User: A glutamate on an exposed loop of the target, a DinB-like domain-containing protein from Sphingobacteriaceae, meets both an arginine and a proline of this 68-residue minibinder.

Target: MNQIIDNVKQVRTSFIESLSELTAAQLNEIPDGFNNNIIWNLAHLVAAQQGICYLRAGQETFVDKDFYLRYTGGTKPEGIVSAEEIAQIKTLLISTLDQFKTDYHQQLFDNYKGWTTRYGVDLNGIEDAVKFLPLHEGLHLGYIMAQKRLILKNI

Starting binder: GLSAAERAEARRRRFEERHGKSPVSVRDFVEYLRRREERREAGDDDDDDDDLAENDEETIRQLLELLQ

In silico complex, binder last:
Amino acid sequence: MNQIIDNVKQVRTSFIESLSELTAAQLNEIPDGFNNNIIWNLAHLVAAQQGICYLRAGQETFVDKDFYLRYTGGTKPEGIVSAEEIAQIKTLLISTLDQFKTDYHQQLFDNYKGWTTRYGVDLNGIEDAVKFLPLHEGLHLGYIMAQKRLILKNI
Amino acid sequence: GLSAAERAEARRRRFEERHGKSPVSVRDFVEYLRRREERREAGDDDDDDDDLAENDEETIRQLLELLQ
């Protein structure tokens, strides 16, 4: 389990660095053919992990309610994300995984409520949820890579 | 040591002191799931709802049991 969480954290770290050249305007741009942008996908990784791991286990999140409701599944960008909030999202991308490792070792997730994702993957315990995280991360990181390519080609 | 409940309460207290805002509670999540299910029944789902279950009724029931 620790290796999987560490791998997700490392990939998030790599993407934060690779996106550091983009301006706040570029992170907020919704490219043609998309319903969201790079910054939404980054924030969604944070919110989704909190839902999948904490809320499905009957635990309160490590993010505030407004953040979760703004970026969880079924949401879209509803305005410009400020430079201050972008910095907060980058911090949360790392700090939520650090907190998750601590909470996992403290057995916070023993009451995990089993469910089936829209992809037909059954998550019957926190271990299944951890194994699913890399797949969910990959979906949204793929979106980010495609969006970045389009945004940079608009020059 | 601290029980699981005492550790959870300490986490909540530190969170509220640090952020000045509340985390998402189990009750908040149940309300979110109910609203999302209503949107799905109305055909109002988004293509990017990749963290949704096909049906959350059992999850809602189980989470409500925790609140009792």

How do they fit together?

Expert: That glutamate is Glu60. The binder's first two helices and their connecting loop lie along target residues 55–73, an acidic loop reaches target His140, and the third helix meets target Arg56 and Lys113. All structures and binding outcomes here are computed, not measured.

User: With that as the parent, what does R12F/P23F do?

Expert: This candidate is far less likely to bind, by the model. In the parent, binder Arg12 and Pro23 touch target Glu60, the arginine through a salt bridge. Phenylalanine cannot pair with that charge, but the candidate has no reliable placement to inspect.

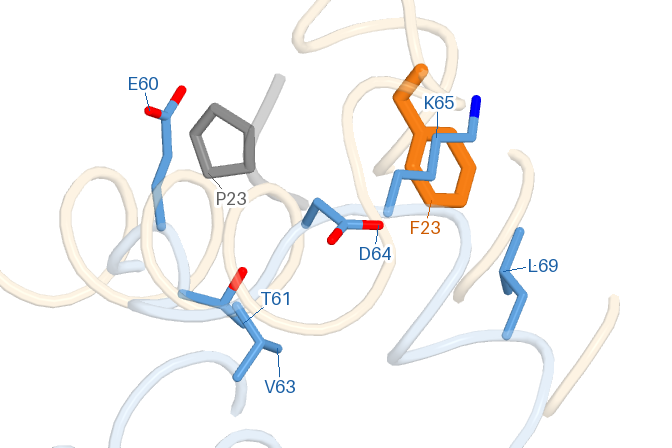
P23F on the parent's pose, with the old side chain gray, the new one orange, and target residues including Glu60 and Thr61 blue. Each close-up shows one of several predicted models, with close polar atoms joined by dashes; only those that persist from model to model count as bonds in the text.

User: And V24Q/E41R?

Expert: The pair is predicted to be harmful. Binder Val24, in the first loop, nestles among target Leu55, Thr61, Lys65 and Tyr68. Glutamine holds no lasting contact, and the binder sits differently. Position 41 is off the interface either way, so losing a nonpolar anchor seems the likelier cause.

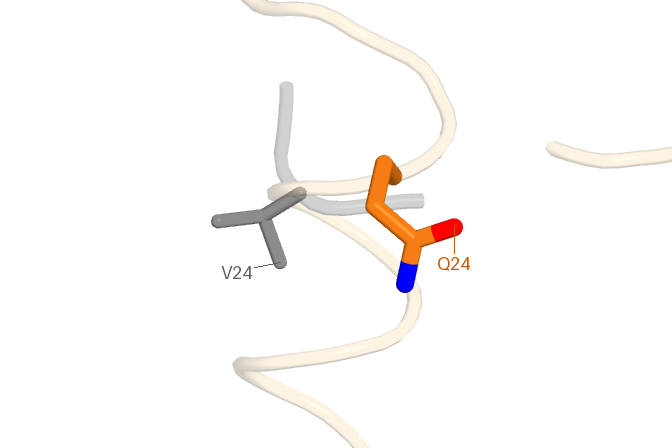
V24Q, with the parent laid onto the new pose.

User: What about R12F/R39K?

Expert: The modelled interface deteriorates sharply, leaving no dependable pose. Binder Arg39 only grazes target Gly74 in the parent, so suspicion falls on losing Arg12's salt bridge.

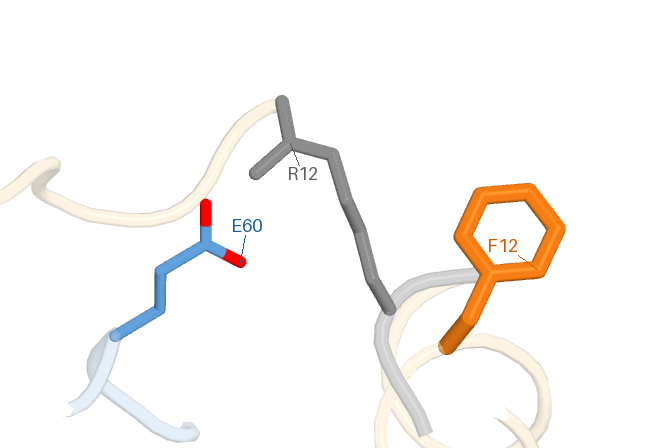
R12F beside target Glu60.

User: D51E/A53L, in the acidic loop?

Expert: Binding becomes much less likely, by the model. The parent's Asp51 hydrogen-bonds to the backbone of target Gly73, and its Ala53 rests against target Trp115. Longer side chains may not fit, though the new placement is too uncertain to tell.

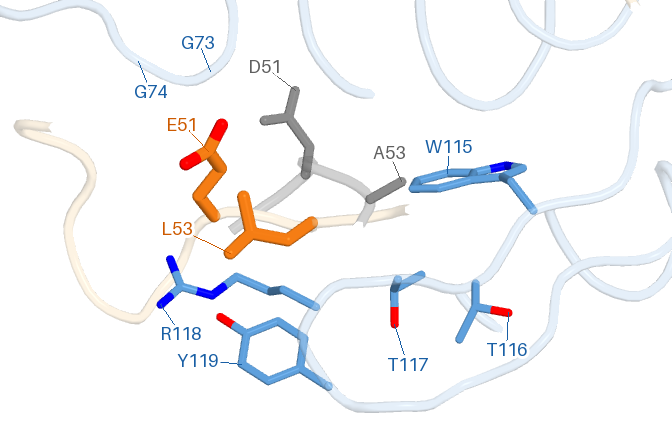
D51E/A53L on the parent's pose, near target Gly73 and Trp115.

User: How does V24M/F29L/L52F fare?

Expert: The modelled interface improves greatly, and this becomes the parent. Binder Met24 keeps the backbone hydrogen bonds to target Thr61 and reaches target Leu69. In the second helix, Leu29 meets target Tyr68, where phenylalanine met Leu55 and Arg56. Binder position 52 trades a backbone bond with target Arg118 for packing against His140 and Tyr143. Better nonpolar fit is plausible, but the pose shifts and no mutation can be credited alone.

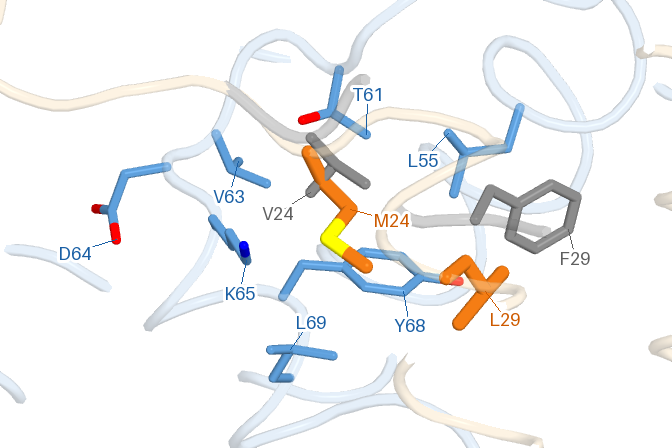
V24M/F29L among target Leu55, Thr61, Tyr68 and Leu69.

User: A8R/F15Y, in the first helix?

Expert: These are predicted to be helpful, and both carry forward into the parent. Binder Arg8 reaches target Gln59, where alanine had no partner. Binder Tyr15 keeps the ring against target Phe62 and Val63 and adds hydrogen bonds to Asp64, so its hydroxyl appears to suit the patch's polar edge.

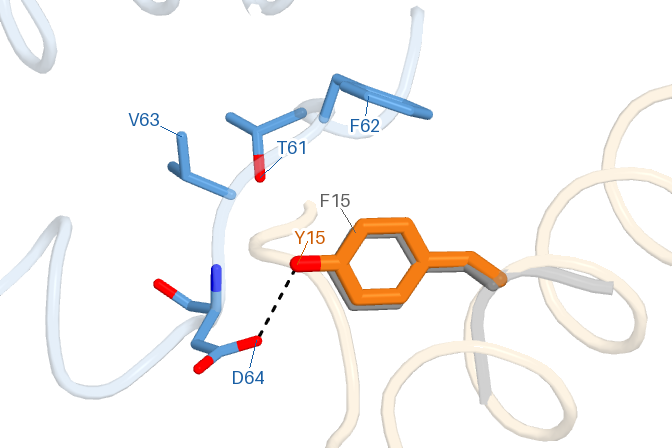
F15Y beside target Phe62, Val63 and Asp64.

User: What happens with Y15E/F52Y?

Expert: The candidate is much less likely to bind, by the model. Binder Glu15 loses the ring's contacts and may be repelled by target Asp64. Binder Tyr52 lies against target Arg118 instead of His140 and Tyr143.

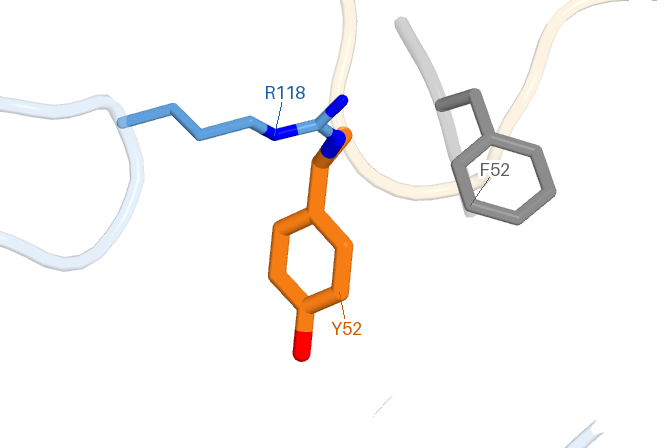
F52Y near target Arg118, with the parent laid onto the new pose.

User: And R40V/N55Y/T59S?

Expert: Together they are predicted to be very harmful. Binder Val40 gives up a faint contact with target Gly74, while Tyr55 and Ser59 gain hydrogen bonds to target Tyr68 and Arg56, respectively. However, the first helix loses packing against target Gln59, Glu60 and Leu108, which may outweigh those gains.

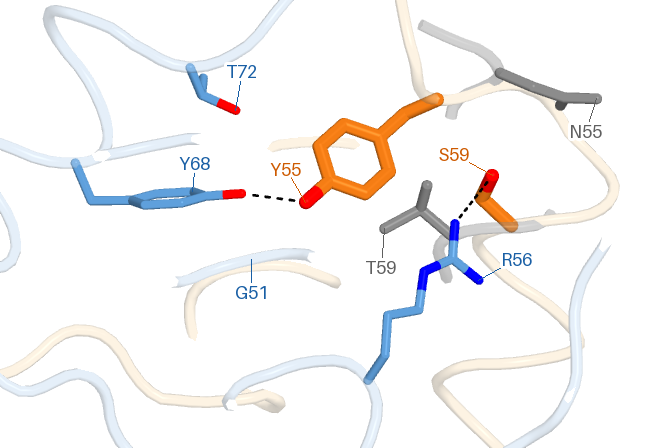
N55Y/T59S near target Arg56 and Tyr68, with the parent laid onto the new pose.

User: What of E38A/N55Y/Q62N?

Expert: The modelled interface deteriorates badly. Binder position 38 stays out of contact, and Tyr55 finds target Arg118. In the third helix, Gln62's hydrogen bond to target Arg56 gives way to asparagine touching target Lys113, perhaps reflecting shorter reach.

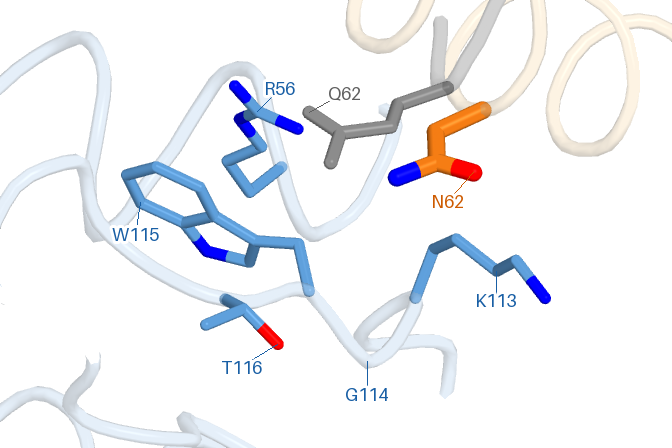
Q62N near target Arg56 and Lys113.

User: V26F/D50S?

Expert: By the model, binding is far less likely. Binder Val26 touches target Leu55 and Gly58, whereas phenylalanine keeps only Gly58, suggesting a poor fit for the ring. Binder Ser50 exchanges a glancing contact with target Asn35 for a backbone bond to Arg118, while its two following neighbours lose their packing against target Tyr143.

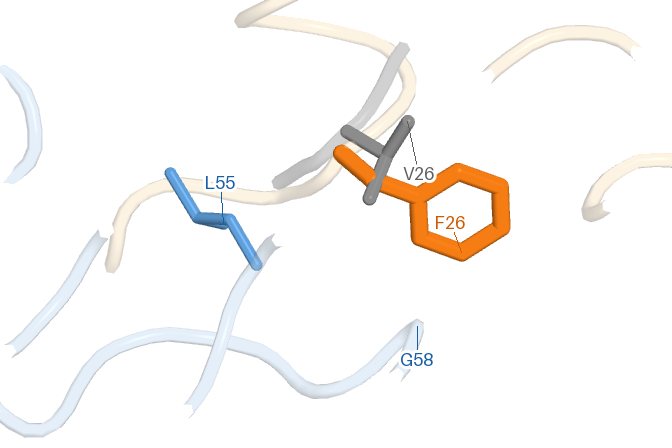
V26F beside target Leu55 and Gly58.

User: How about D28W/Q62N?

Expert: This pair is predicted to be strongly harmful. Binder Trp28 still touches target Lys65 but cannot form aspartate's salt bridge, and the bridge from binder Arg12 to target Glu60 also goes. Binder Asn62 retains a hydrogen bond to target Arg56, so lost charge pairing may matter more.

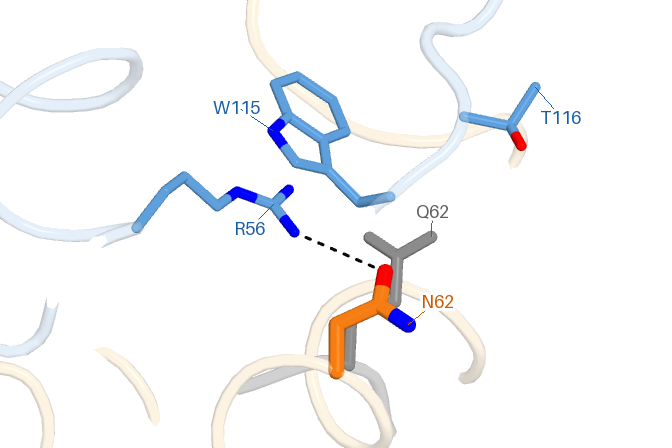
Q62N near target Arg56, Trp115 and Thr116.

User: What does Y15F/R40D/E54D do?

Expert: The modelled interface deteriorates. Binder Phe15 preserves the ring packing but lacks the hydrogen bonds to target Asp64. Binder Asp40 has no stable partner, and Asp54 brushes target Arg118 where glutamate met Gly73. The pose also moves, so the hydroxyl may be only part of the explanation.

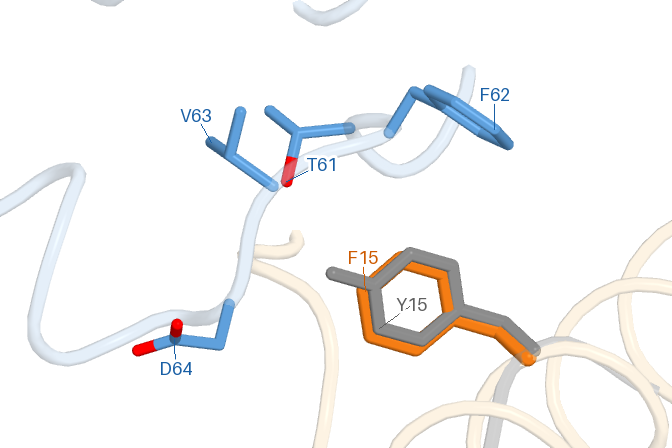
Y15F beside target Phe62, Val63 and Asp64.

User: And R12M/L29F/Y32L?

Expert: It is less likely to bind, by the model. Binder Met12 touches target Glu60 without a salt bridge, although binder Arg11 supplies one in the shifted pose. Binder Phe29 returns to target Leu55 and Arg56, and Leu32 loses tyrosine's contact with target Leu69. These exchanges reveal no single cause.

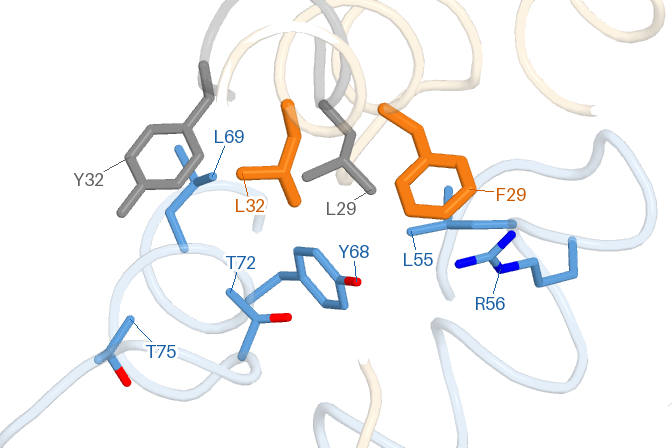
L29F/Y32L near target Leu55, Arg56, Tyr68 and Leu69.

User: Y15K/D28N/D48T?

Expert: The set is predicted to be highly harmful. Binder Lys15 leaves the target's Phe62 patch, neutral Asn28 loses the salt bridge to target Lys65, and Thr48 touches target Lys76 instead of bonding to Asn35. Removing both a ring and a charge pair probably contributes.

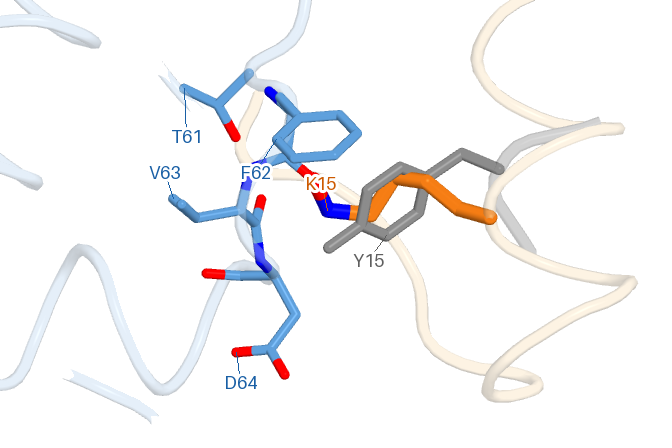
Y15K beside target Phe62, Val63 and Asp64.

User: How does S25T/D51E/F52L compare?

Expert: The modelled interface deteriorates markedly. Binder Thr25 stays against target Glu60, but Glu51 loses aspartate's hydrogen bonds to target Arg118 and Tyr143. Binder Leu52 meets target Arg118 and Tyr119 rather than His140 and Tyr143. This loop may need a short acid followed by phenylalanine.

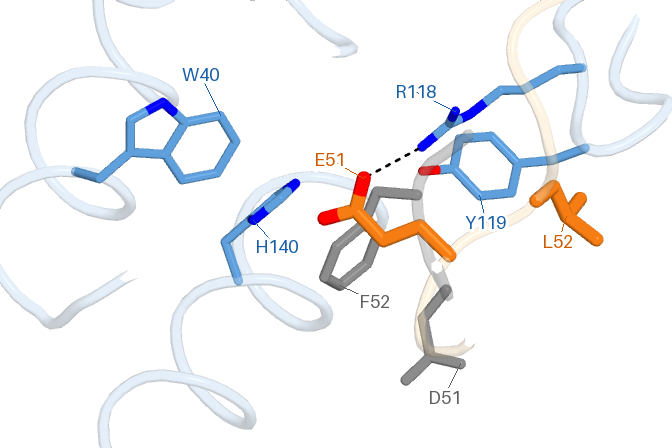
D51E/F52L near target Arg118, Tyr119 and His140, with the parent laid onto the new pose.

User: And N55Y/L66H?

Expert: This candidate is far less likely to bind, by the model. Binder Tyr55, like asparagine, has no lasting contact. Binder His66 keeps leucine's partners and adds hydrogen bonds to the backbone of target Arg56 and Gly58. Yet the binder shifts and its first helix loses packing, possibly the greater cost.

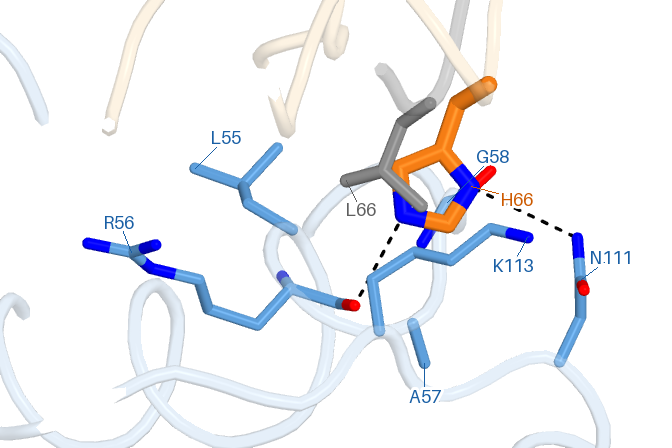
L66H near target Arg56, Gly58 and Lys113.

User: Which design is best overall, and what does this target want?

Expert: The best carries A8R/F15Y/V24M/F29L/L52F. By the model, it is far more likely to bind than the start, and its interface is confidently predicted.

Final binder: GLSAAERREARRRRYEERHGKSPMSVRDLVEYLRRREERREAGDDDDDDDDFAENDEETIRQLLELLQ

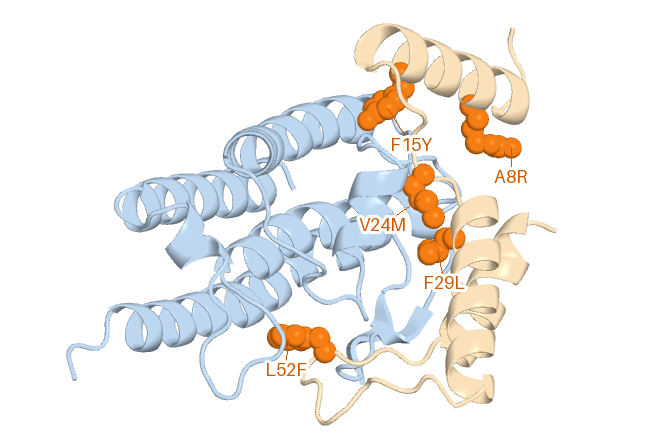
The final complex, with the target pale blue, the binder pale orange and the mutated side chains as orange spheres.

Because mutations come in groups, single-position preferences remain inferences. The predictions favor three binder anchors: Tyr15 on target Phe62, Val63 and Asp64; nonpolar Met24 beside target Tyr68 and Leu69, its backbone bonded to Thr61; and Phe52 against target His140 and Tyr143.

Around these, they favor modest aliphatic side chains at binder positions 26 and 29, and matched polar partners: binder Arg12 with target Glu60, binder Asp28 with target Lys65, binder Asp51 with target Tyr143, and binder Gln62 with target Arg56.

On the binder, they disfavor charge at 15, glutamine at 24, and bulky rings at 12, 26, 28 or 55. Extra hydrogen bonds appear to be a poor trade when the first helix loses its packing.